A nanobody against an Oscillibacter serine/threonine kinase

The target is a serine/threonine-protein kinase from an uncultured Oscillibacter species, and the sequence used here may represent just one domain of it.

Target sequence: MLRYSCPNLPEVLETAEQEGKVLVLEEFIQGDTLDFLLKAAPLSPKATREIIIQLCQALRVLHSFGAVHRDIKPENVILREREAVLIDFDAARLHKPAHENGTVVLGTTGFAAPEQYGLSQSGPQADIYSLGVLINVMLTGEHSSRKLADGRLGRVVQRCTQVNPEKRYRSVIHLMEAIRL

The binder is a nanobody of 124 residues, with this starting sequence: QVQLVESGGGLVQPGGSLRLSCAASGFNVLFRIMAWFRQAPGKEREGVSWLSALRDTETYVDSVKDRFTISRHNANNTVYLQMNMLKPEDTAIYYCAAGRVNSRDKGEDDFAYWGQGTQVTVSS

Predicted complex (target, then binder):
């Protein structure tokens, strides 16, 4: 039975096994998606930092279980009263499968880390890449390749989106610390 | 259980300054439009200043523009109203209010949560 308590992730209500698969019934999250909110305008740096810190807290939990989300994008973030909630784990994978490859869509173009498209193993740093792209879209409305955010958050974006995963932040904890400053 | 608690009101001389605080609980002040309203004796409650959700856009009524500044601090989930160059006409009960996420509506009826108010008196 899956046990965790994180306000930034949906609660698991039920699990079932059928035909070698696990079915998960999870909490329905009410609120506006970040995608919907961003259609009106980019967000302030204050709001961007707050939301990303909360997403890092969600990913800290997922990564501690050995899971990688792999499809972080504005459509998969819902704002509720107090929390940003990370949803839609259809692309999520346990980090261990060495031979898993890009047989079908393994994330979303523009947000997916480069290693997700090949035979390379993708780990927690793939989520850090997607967070970097997300930060930039939240601040500018555009992908970092078209318009990079200014200042310190722009430098955070650049490090998150390094092609080599080993040059990114080592963990979402390290990313959180960089954003708080 | 949303709660808004105002503080910082009091008696001040004309030309003086006060800073009102609104401590919020039960929601994140970044995620909602936040506002200050005031009600002077014998008058209807009127909006004073608004701070947009997520984007930090500040709006002021003309009578307080350039004298009042609305802000929020995320670390303590608090909204402030810095009031400078106070006039007797600013005497009122000041109320903190919170609206919906992504709402841009500034009318009194569009705010779901209200504090109890804090008295500001500008008198010699």
């Amino acid at each position: 039975m899956l046990r965790y308590s994180c306000p930034n992730l949906p609660e698991v209500l039920e699990t079932a096994e059928q035909e070698g698969k696990v079915l998960v019934l999870e909490e329905f999250i009410q609120g506006d998606t970040l995608d919907f909110l961003l259609k009106a305008a980019p967000l302030s740096p204050k709001a961007t930092r707050e939301i990303i810190i909360q997403l890092c807290q969600a990913l800290r939990v997922l990564h501690s279980f050995g899971a990688v989300h792999r499809d972080i994008k504005p459509e998969n973030v819902i704002l509720r009263e107090r929390e940003a909630v990370l949803i839609d784990f259809d692309a999520a994978r346990l980090h261990k499968p060495a031979h898993e490859n890009g047989t079908v869509v393994l994330g979303t173009t523009g947000f997916a880390a480069p290693e997700q498209y090949g035979l390379s193993q993708s780990g927690p740093q793939a989520d850090i890449y997607s967070l970097g792209v997300l930060i930039n879209v939240m601040l500018t409305g555009e992908h970092s390749s078209r318009k990079l955010a200014d200042g310190r958050l722009g430098r955070v974006v650049q490090r998150c989106t390094q092609v080599n995963p080993e040059k990114r932040y080592r963990s979402v904890i390290h990313l959180m610390e960089a954003i708080r400053l | 259980q949303v709660q808004l608690v105002e503080s910082g009101g009091g008696l001040v001389q004309p030309g003086g300054s006060l800073r009102l605080s609104c401590a919020a609980s039960g929601f994140n002040v970044l995620f909602r439009i936040m506002a200050w309203f005031r009600q002077a004796p014998g008058k209807e409650r009127e909006g004073v200043s608004w701070l947009s959700a997520l984007r930090d856009t500040e709006t002021y009524v003309d009578s307080v523009k350039d004298r009042f500044t609305i802000s929020r601090h995320n670390a303590n989930n608090t909204v402030y109203l810095q009031m400078n160059m106070l006039k007797p006409e600013d005497t009122a009960i000041y109320y903190c209010a919170a609206g919906r996420v992504n709402s841009r509506d500034k009318g009194e009826d569009d705010f779901a949560y209200w504090g109890q108010g804090t008295q500001v008196t500008v008198s010699s």

The site on the kinase combines helical residues, including Phe36, Leu37, Ala47 and Ile51, with Leu79 on a strand and loops carrying Leu43, Ser44, Glu81 and Arg82. It offers hydrocarbon surface alongside charged groups such as Asp32, Lys46 and Glu50. The nanobody initially meets it mainly through its CDR1 and CDR2 loops, with a little contact from CDR3 and the framework. Residues are numbered sequentially along each chain, not by an antibody scheme.

Nothing here is measured in a lab: the structures are predicted, and each effect is judged by a computed score for the interface. Every round mutates the working design, meaning the best nanobody so far, and is compared with it.

1. S103N changes a CDR3 serine that has no steady contact with the kinase. The variant is about equal by the score, and the starting sequence remains the working design. Asparagine makes no lasting contact either, so this exchange of polar side chains seems to matter little.

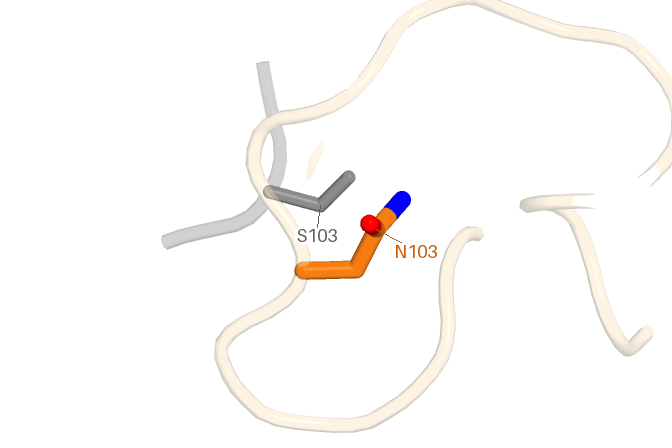
Close-up of S103N, with no target residue near enough to draw; in all close-ups the old side chain is gray, the new one orange and any target residues blue. These views use one predicted model apiece and draw its polar contacts as dashes; the discussion ignores those that don't recur across predictions.

2. I33N replaces a hydrophobic CDR1 residue, also out of steady contact, with a polar one. The variant is superior by the score and becomes the working design. Asn33 forms no regular contact with the kinase, so the contacts do not explain the gain. An indirect effect on the shape of the nanobody's loops is possible.

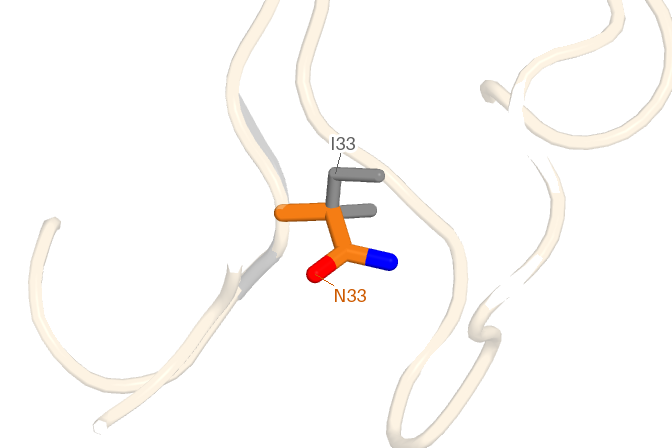
Close-up of I33N, with no target residue within drawing range.

3. V101P, N102S, D109S and A112D all fall in CDR3. Val101 only grazes the kinase's Glu81, Asn102 hydrogen-bonds to its Asp32, and the other two stay clear of the target. Together the mutations are predicted to stabilize the complex, and all four are carried forward. Pro101 now rests against target Leu37, while Ser102 keeps the Asp32 bond and also touches Phe36. Ser109 and Asp112 make no steady contacts. Elsewhere, the nanobody's Asn28 and Asp56 lose their hydrogen bonds to target Glu50 and Ser44. The new packing, perhaps helped by proline stiffening the loop, may outweigh those losses, but no single mutation can be credited.

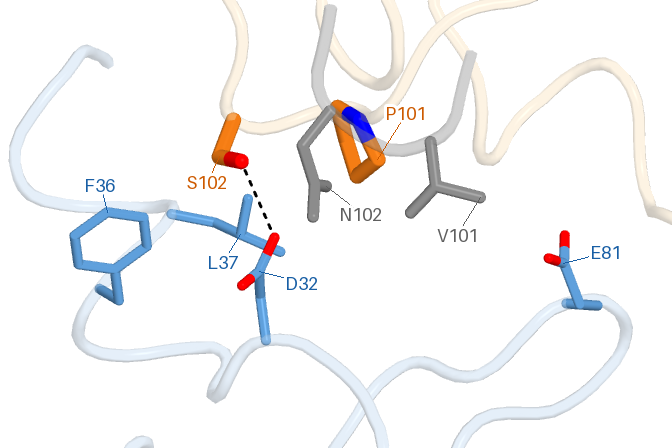
N102S and V101P are shown with target Asp32, Phe36, Leu37 and Glu81.

4. D105S removes a negative charge from a CDR3 position with no persistent target contact. By the model, the variant is about as likely to bind as before, and it is not kept. The serine also stays off the kinase, suggesting that this charge contributes little.

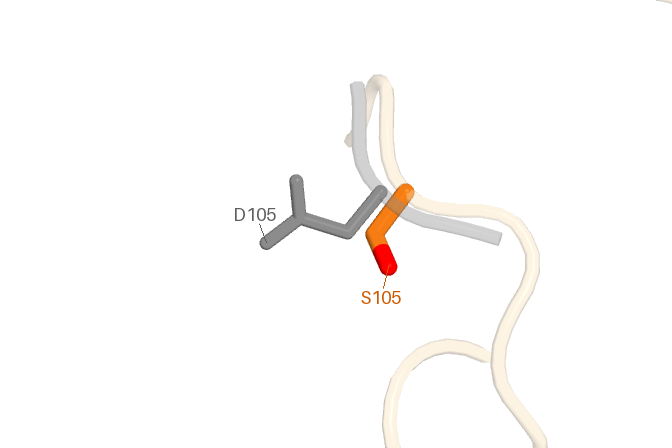
Close-up of D105S, with no target residue close enough to appear.

5. G26R and F31R in CDR1 come with L54S in CDR2. Gly26 lies at the fringe, near target Glu81 and Arg82. Phe31 packs against the kinase's Glu50, Ile51, Leu79, Arg82 and Glu83. Leu54 contacts its Leu43, Ala47 and Leu79, and hydrogen-bonds through the backbone to its Ser44. The variant is far less likely to bind, by the model, and is discarded. It cannot be placed on the kinase with confidence. Replacing two well-packed hydrophobic side chains with charged and polar ones is a plausible cause, although the three mutations are not separated here.

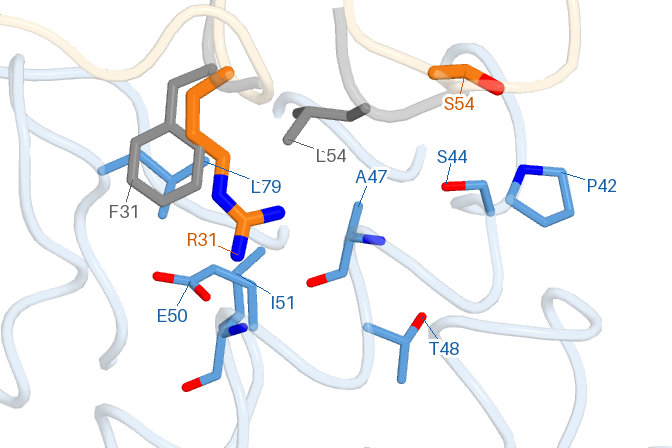
F31R and L54S are shown with the variant laid onto the earlier design's pose, beside target Pro42, Ser44, Ala47, Thr48, Glu50, Ile51 and Leu79.

6. A53G and E58T in CDR2 are combined with G99A in CDR3. None of the old residues touches the kinase consistently. This variant is expected to be a stronger binder, and all three mutations enter the working design. Gly53 brushes target Ser44 and Ala47, while Thr58 and Ala99 remain out of contact. The nanobody's Tyr113 gains packing against target Glu81, although its Asn28, Leu54 and Arg55 each give up a contact. Glycine's flexibility might help CDR2 settle against the target, but the gain belongs to the set as a whole.

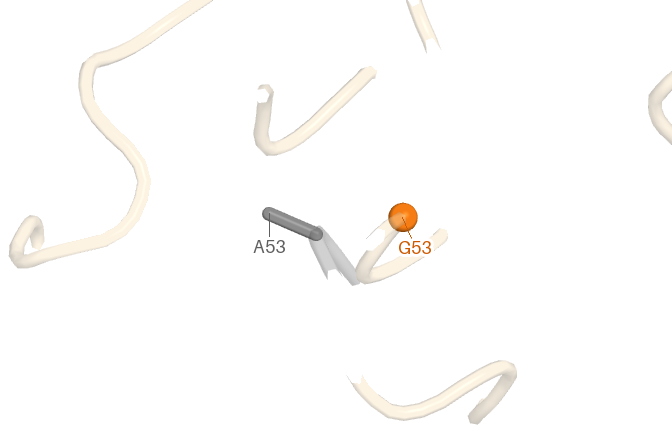
Close-up of A53G, with no target residue near enough to be drawn.

7. G26A, R55L, S102A and Y113L span all three loops. Gly26 is still peripheral. Arg55 hydrogen-bonds to the backbone of target Leu37 and lies against Ala41 and Leu43. Ser102 bonds to the kinase's Asp32 and touches its Phe36, and Tyr113 both packs against and hydrogen-bonds to its Glu81. The combination is markedly inferior by the score and is dropped. Ala26 stays at the fringe, Leu55 retains only target Ala41, Ala102 retains only Phe36, and Leu113 disengages. The nanobody's Leu54 also loses contact with target Leu37 and Leu43. These aliphatic side chains cannot replace the three lost hydrogen bonds, which, along with the thinner packing, probably accounts for the decline.

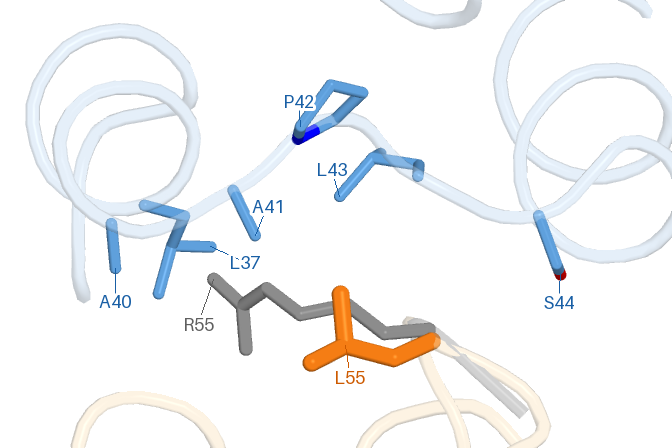
R55L is shown with target Leu37, Ala40, Ala41, Pro42, Leu43 and Ser44.

8. G26I, G53E and D56E enlarge three residues that make only glancing contact: Gly26 with target Glu81 and Arg82, Gly53 with Ser44 and Ala47, and Asp56 with Ser44. The mutations are predicted to destabilize the complex severely, so the working design stands. Yet several contacts appear. Ile26 makes a backbone hydrogen bond to target Arg82, Glu53 forms a salt bridge with Lys46 and a backbone bond to Ser44, and Glu56 leans on Ser44. The nanobody's Ser25 and Asn28 also engage target Arg82, while its Phe31 loses Glu50. These contacts do not explain the result. Losing two glycines may strain the loops, and extra bonds in a model need not mean a more favorable interface.

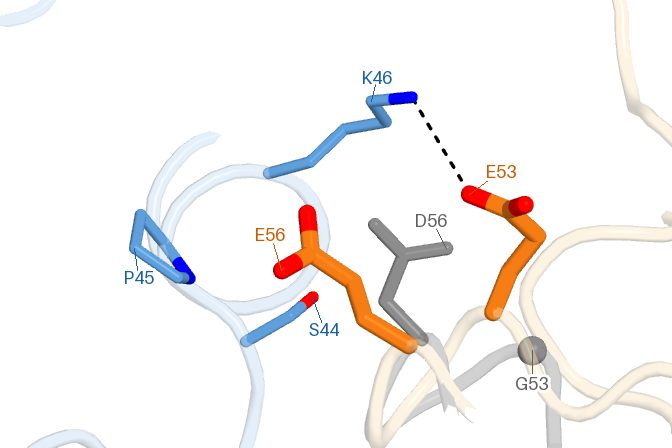
G53E and D56E are shown with target Ser44, Pro45 and Lys46.

9. G53D alone puts a short acidic side chain where glycine skims target Ser44 and Ala47. The variant is expected to be a much weaker binder and is set aside. Asp53 finds no steady partner. Neighboring CDR2 residues regain contacts with target Ala41, Ser44 and Ala47, but the nanobody's Phe31, Pro101 and Ser102 lose their packing on Glu50, Leu37 and Phe36, respectively. The aspartate seems to shift how the whole nanobody sits. Position 53 may want a small, uncharged residue, which fits the earlier alanine and the setback with glutamate.

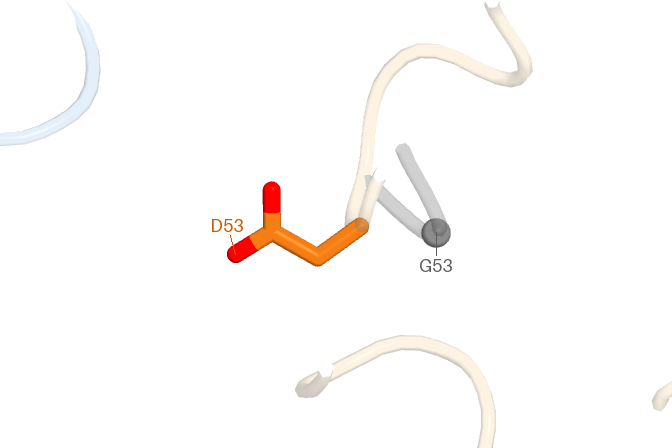
Close-up of G53D, with no target residue in drawing range.

10. F27L, L54F and S102R alter one contact in each loop. Phe27 rests on target Glu81, Leu54 sits among Leu37, Leu43 and Leu79, and Ser102 engages Asp32 and Phe36. By the score the variant is far inferior, and it is not adopted. Phe54 keeps the leucine's contacts and reaches target Ile51, and Arg102 forms a salt bridge with Asp32. However, Leu27 hardly touches the kinase, and the nanobody's Tyr113 stops packing against target Glu81. Reduced aromatic cover of Glu81 or crowding by the larger residues could be responsible, but this round cannot distinguish them.

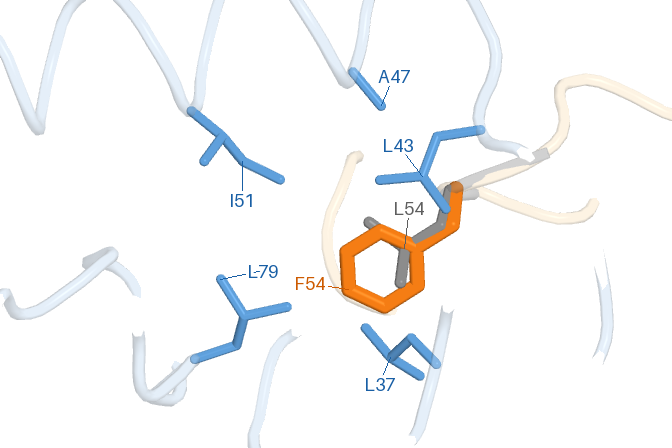
L54F is shown with target Leu37, Leu43, Ala47, Ile51 and Leu79.

11. L54I swaps the leucine that packs against target Leu37, Leu43 and Leu79 for its isomer. Predicted stability is essentially unchanged, and the working design keeps leucine. Ile54 loses the contact with target Leu79 but preserves the other two, along with the backbone bonds to Ser44. A hydrophobic side chain of this size appears sufficient despite different branching.

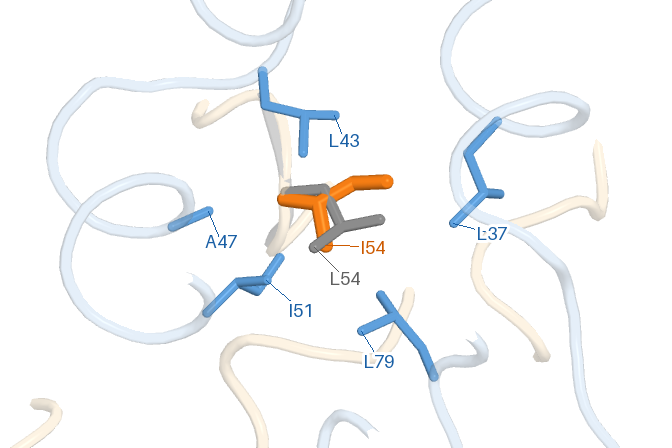
L54I is shown with target Leu37, Leu43, Ala47, Ile51 and Leu79.

12. L54N puts an amide of roughly similar shape among the same three target leucines. The model makes this variant much less likely to bind, and it is rejected. No reliable arrangement of the complex emerges. Burying an amide means stripping away its water, and leucine side chains offer no hydrogen bonds in return. Read beside L54I, this suggests that position 54 depends on being hydrophobic.

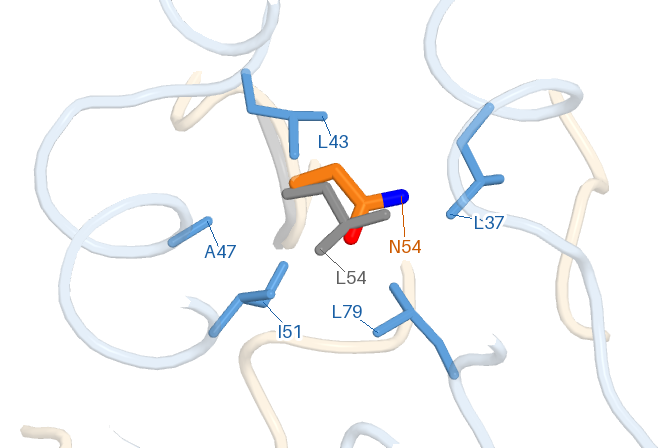
L54N is shown with target Leu37, Leu43, Ala47, Ile51 and Leu79.

13. R55V, R100K, P101I and Y113H come together. Arg55 bonds to the backbone of target Leu37 and packs along Ala41 and Leu43. Arg100 grazes the kinase's Asp32, Pro101 rests on its Leu37, and Tyr113 holds its Glu81. A large destabilization is predicted, and none of the mutations is retained. Val55 touches only target Ala41, Ile101 makes just marginal contact, and Lys100 and His113 make no steady contact. The nanobody's Ser102 also loses both partners. CDR3 has largely let go, which is a likely contributor. As in round 7, positions 55 and 113 change together, so their individual importance remains uncertain.

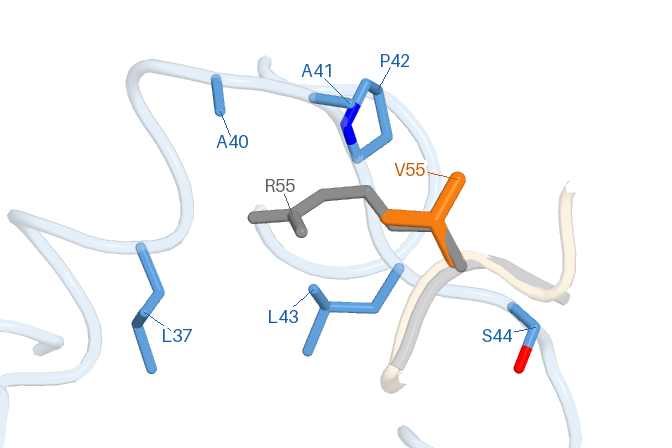
R55V is shown with target Leu37, Ala40, Ala41, Pro42, Leu43 and Ser44.

14. R100Q neutralizes the CDR3 arginine that lightly touches target Asp32. The variant is expected to bind about as well, and the working design is unchanged. Gln100 has no steady target contact. The arginine apparently adds little, so the conservative R100K is an unlikely explanation for the previous round.

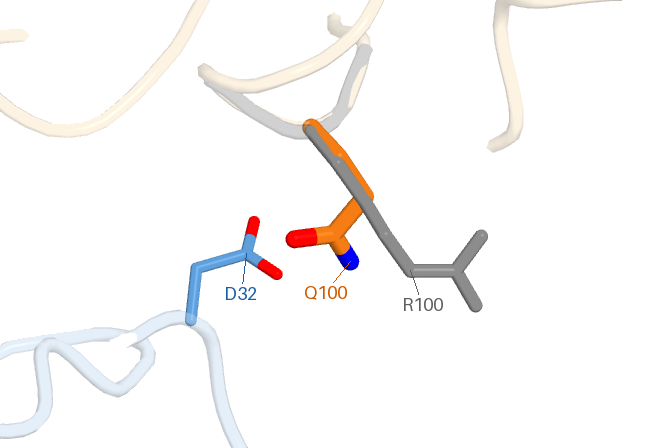
R100Q is shown with target Asp32.

15. F27Q and F31L in CDR1 accompany G53P and L54F in CDR2. Phe27 covers target Glu81, Phe31 spreads across Ile51, Leu79 and nearby charged residues, Gly53 skims Ser44 and Ala47, and Leu54 sits among the target's leucines. This variant is far less likely to bind, by the model, and goes no further. Its position on the kinase is too uncertain for contacts to be read. Losing both aromatic rings from CDR1, or constraining CDR2 with proline, could contribute. Phe54 was compatible with a defined complex in round 10, so it is probably not the sole cause.

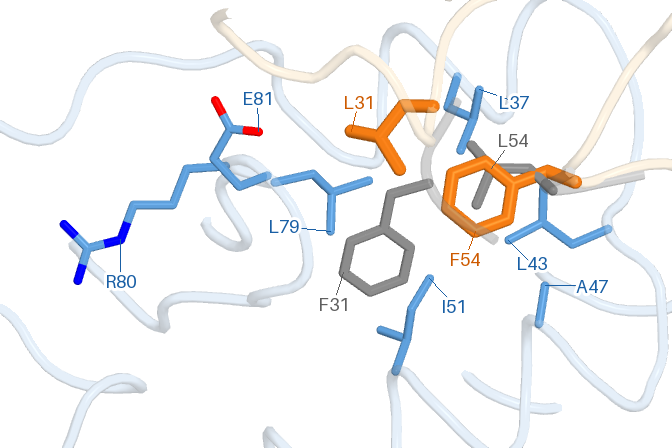
L54F and F31L are shown with target Leu37, Leu43, Ala47, Ile51, Leu79, Arg80 and Glu81.

16. F31D changes only the ring that lies against target Glu50, Ile51, Leu79, Arg82 and Glu83. The variant is expected to be a far weaker binder, and phenylalanine stays. Again the model finds no convincing placement. Aspartate would leave the kinase's Ile51 and Leu79 poorly covered while bringing negative charge near its glutamates. Arginine and leucine here also came with a lost placement, though in company with other mutations, so the broad aromatic ring is probably what suits this spot.

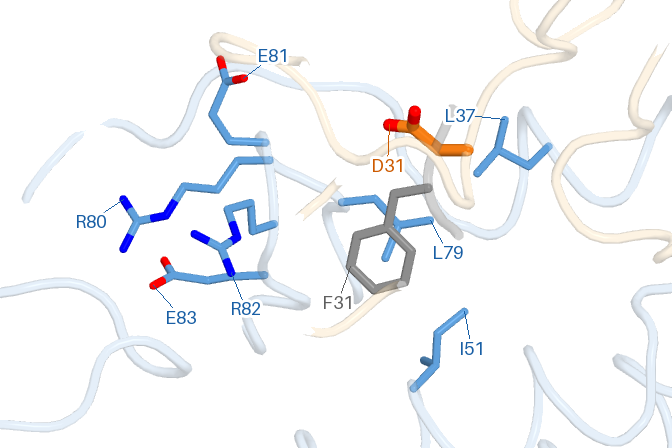
F31D is shown with target Leu37, Ile51, Leu79, Arg80, Glu81, Arg82 and Glu83.

17. G26D, F27Y, L54H and P101E add polarity across the loops. Gly26 borders target Glu81 and Arg82, Phe27 packs against Glu81, Leu54 contacts Leu37, Leu43 and Leu79, and Pro101 rests on Leu37. The set is strongly inferior by the score and is not taken forward. Asp26 gains a salt bridge with target Arg82, and Tyr27 still covers Glu81. His54, however, keeps only Leu43 of the three target leucines, and Glu101 sits close to the like-charged Asp32. The nanobody's Arg32 also loses its salt bridge to target Glu81. Lost hydrophobic packing and charge repulsion plausibly outweigh the contacts gained in CDR1.

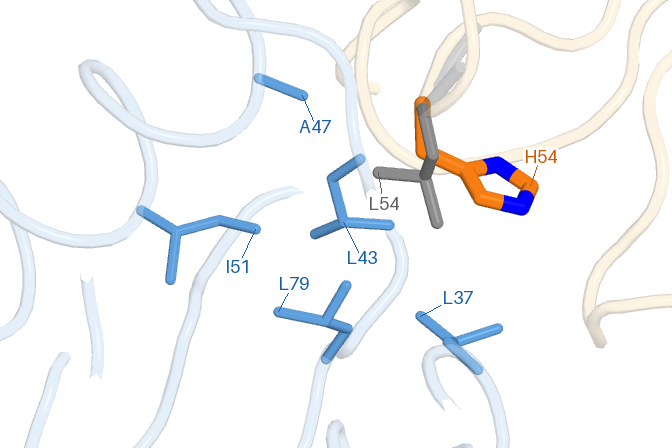
L54H is shown with target Leu37, Leu43, Ala47, Ile51 and Leu79.

The best design overall is the one from round 6, carrying I33N, A53G, E58T, G99A, V101P, N102S, D109S and A112D. It is far superior to the start by the score, and its interface is predicted with confidence.

Final sequence: QVQLVESGGGLVQPGGSLRLSCAASGFNVLFRNMAWFRQAPGKEREGVSWLSGLRDTTTYVDSVKDRFTISRHNANNTVYLQMNMLKPEDTAIYYCAAARPSSRDKGESDFDYWGQGTQVTVSS

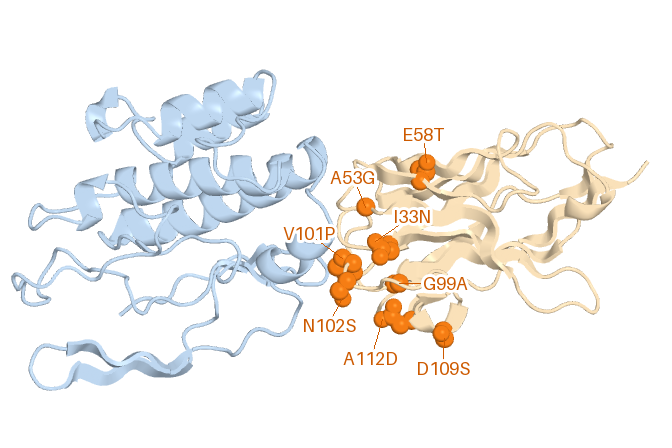
The whole final complex, with the target pale blue, the nanobody pale orange and the side chains that differ from the start as orange spheres.

The predictions favor a binder that covers this kinase's hydrophobic patch with two anchors. Nanobody position 31 does best with phenylalanine against target Ile51 and Leu79. Position 54 takes leucine or isoleucine against target Leu37 and Leu43, with its backbone bonded to Ser44. Next to it, position 53 is best kept small and uncharged.

Around those anchors, the favored design surrounds target Glu81 with the rings of Phe27 and Tyr113, a salt bridge from Arg32 and a backbone bond from Asn28. The nanobody's Arg55 bonds to the backbone of target Leu37, its Pro101 packs against that same residue, and its Ser102 engages target Asp32 and Phe36. Support for these is less direct, since none is mutated alone. The polar substitutions tested at nanobody positions 100, 103 and 105 make little difference, whereas Asn33 is favored without any steady contact.

The predictions argue against polar or charged side chains at either anchor and against acidic residues at position 53. More tentatively, they disfavor glutamate at position 101, near target Asp32, and the loss of the hydrogen-bonding side chains at 55, 102 and 113. New salt bridges at the rim do not rescue any variant that gains them, so the model's preference is to preserve the hydrophobic packing first.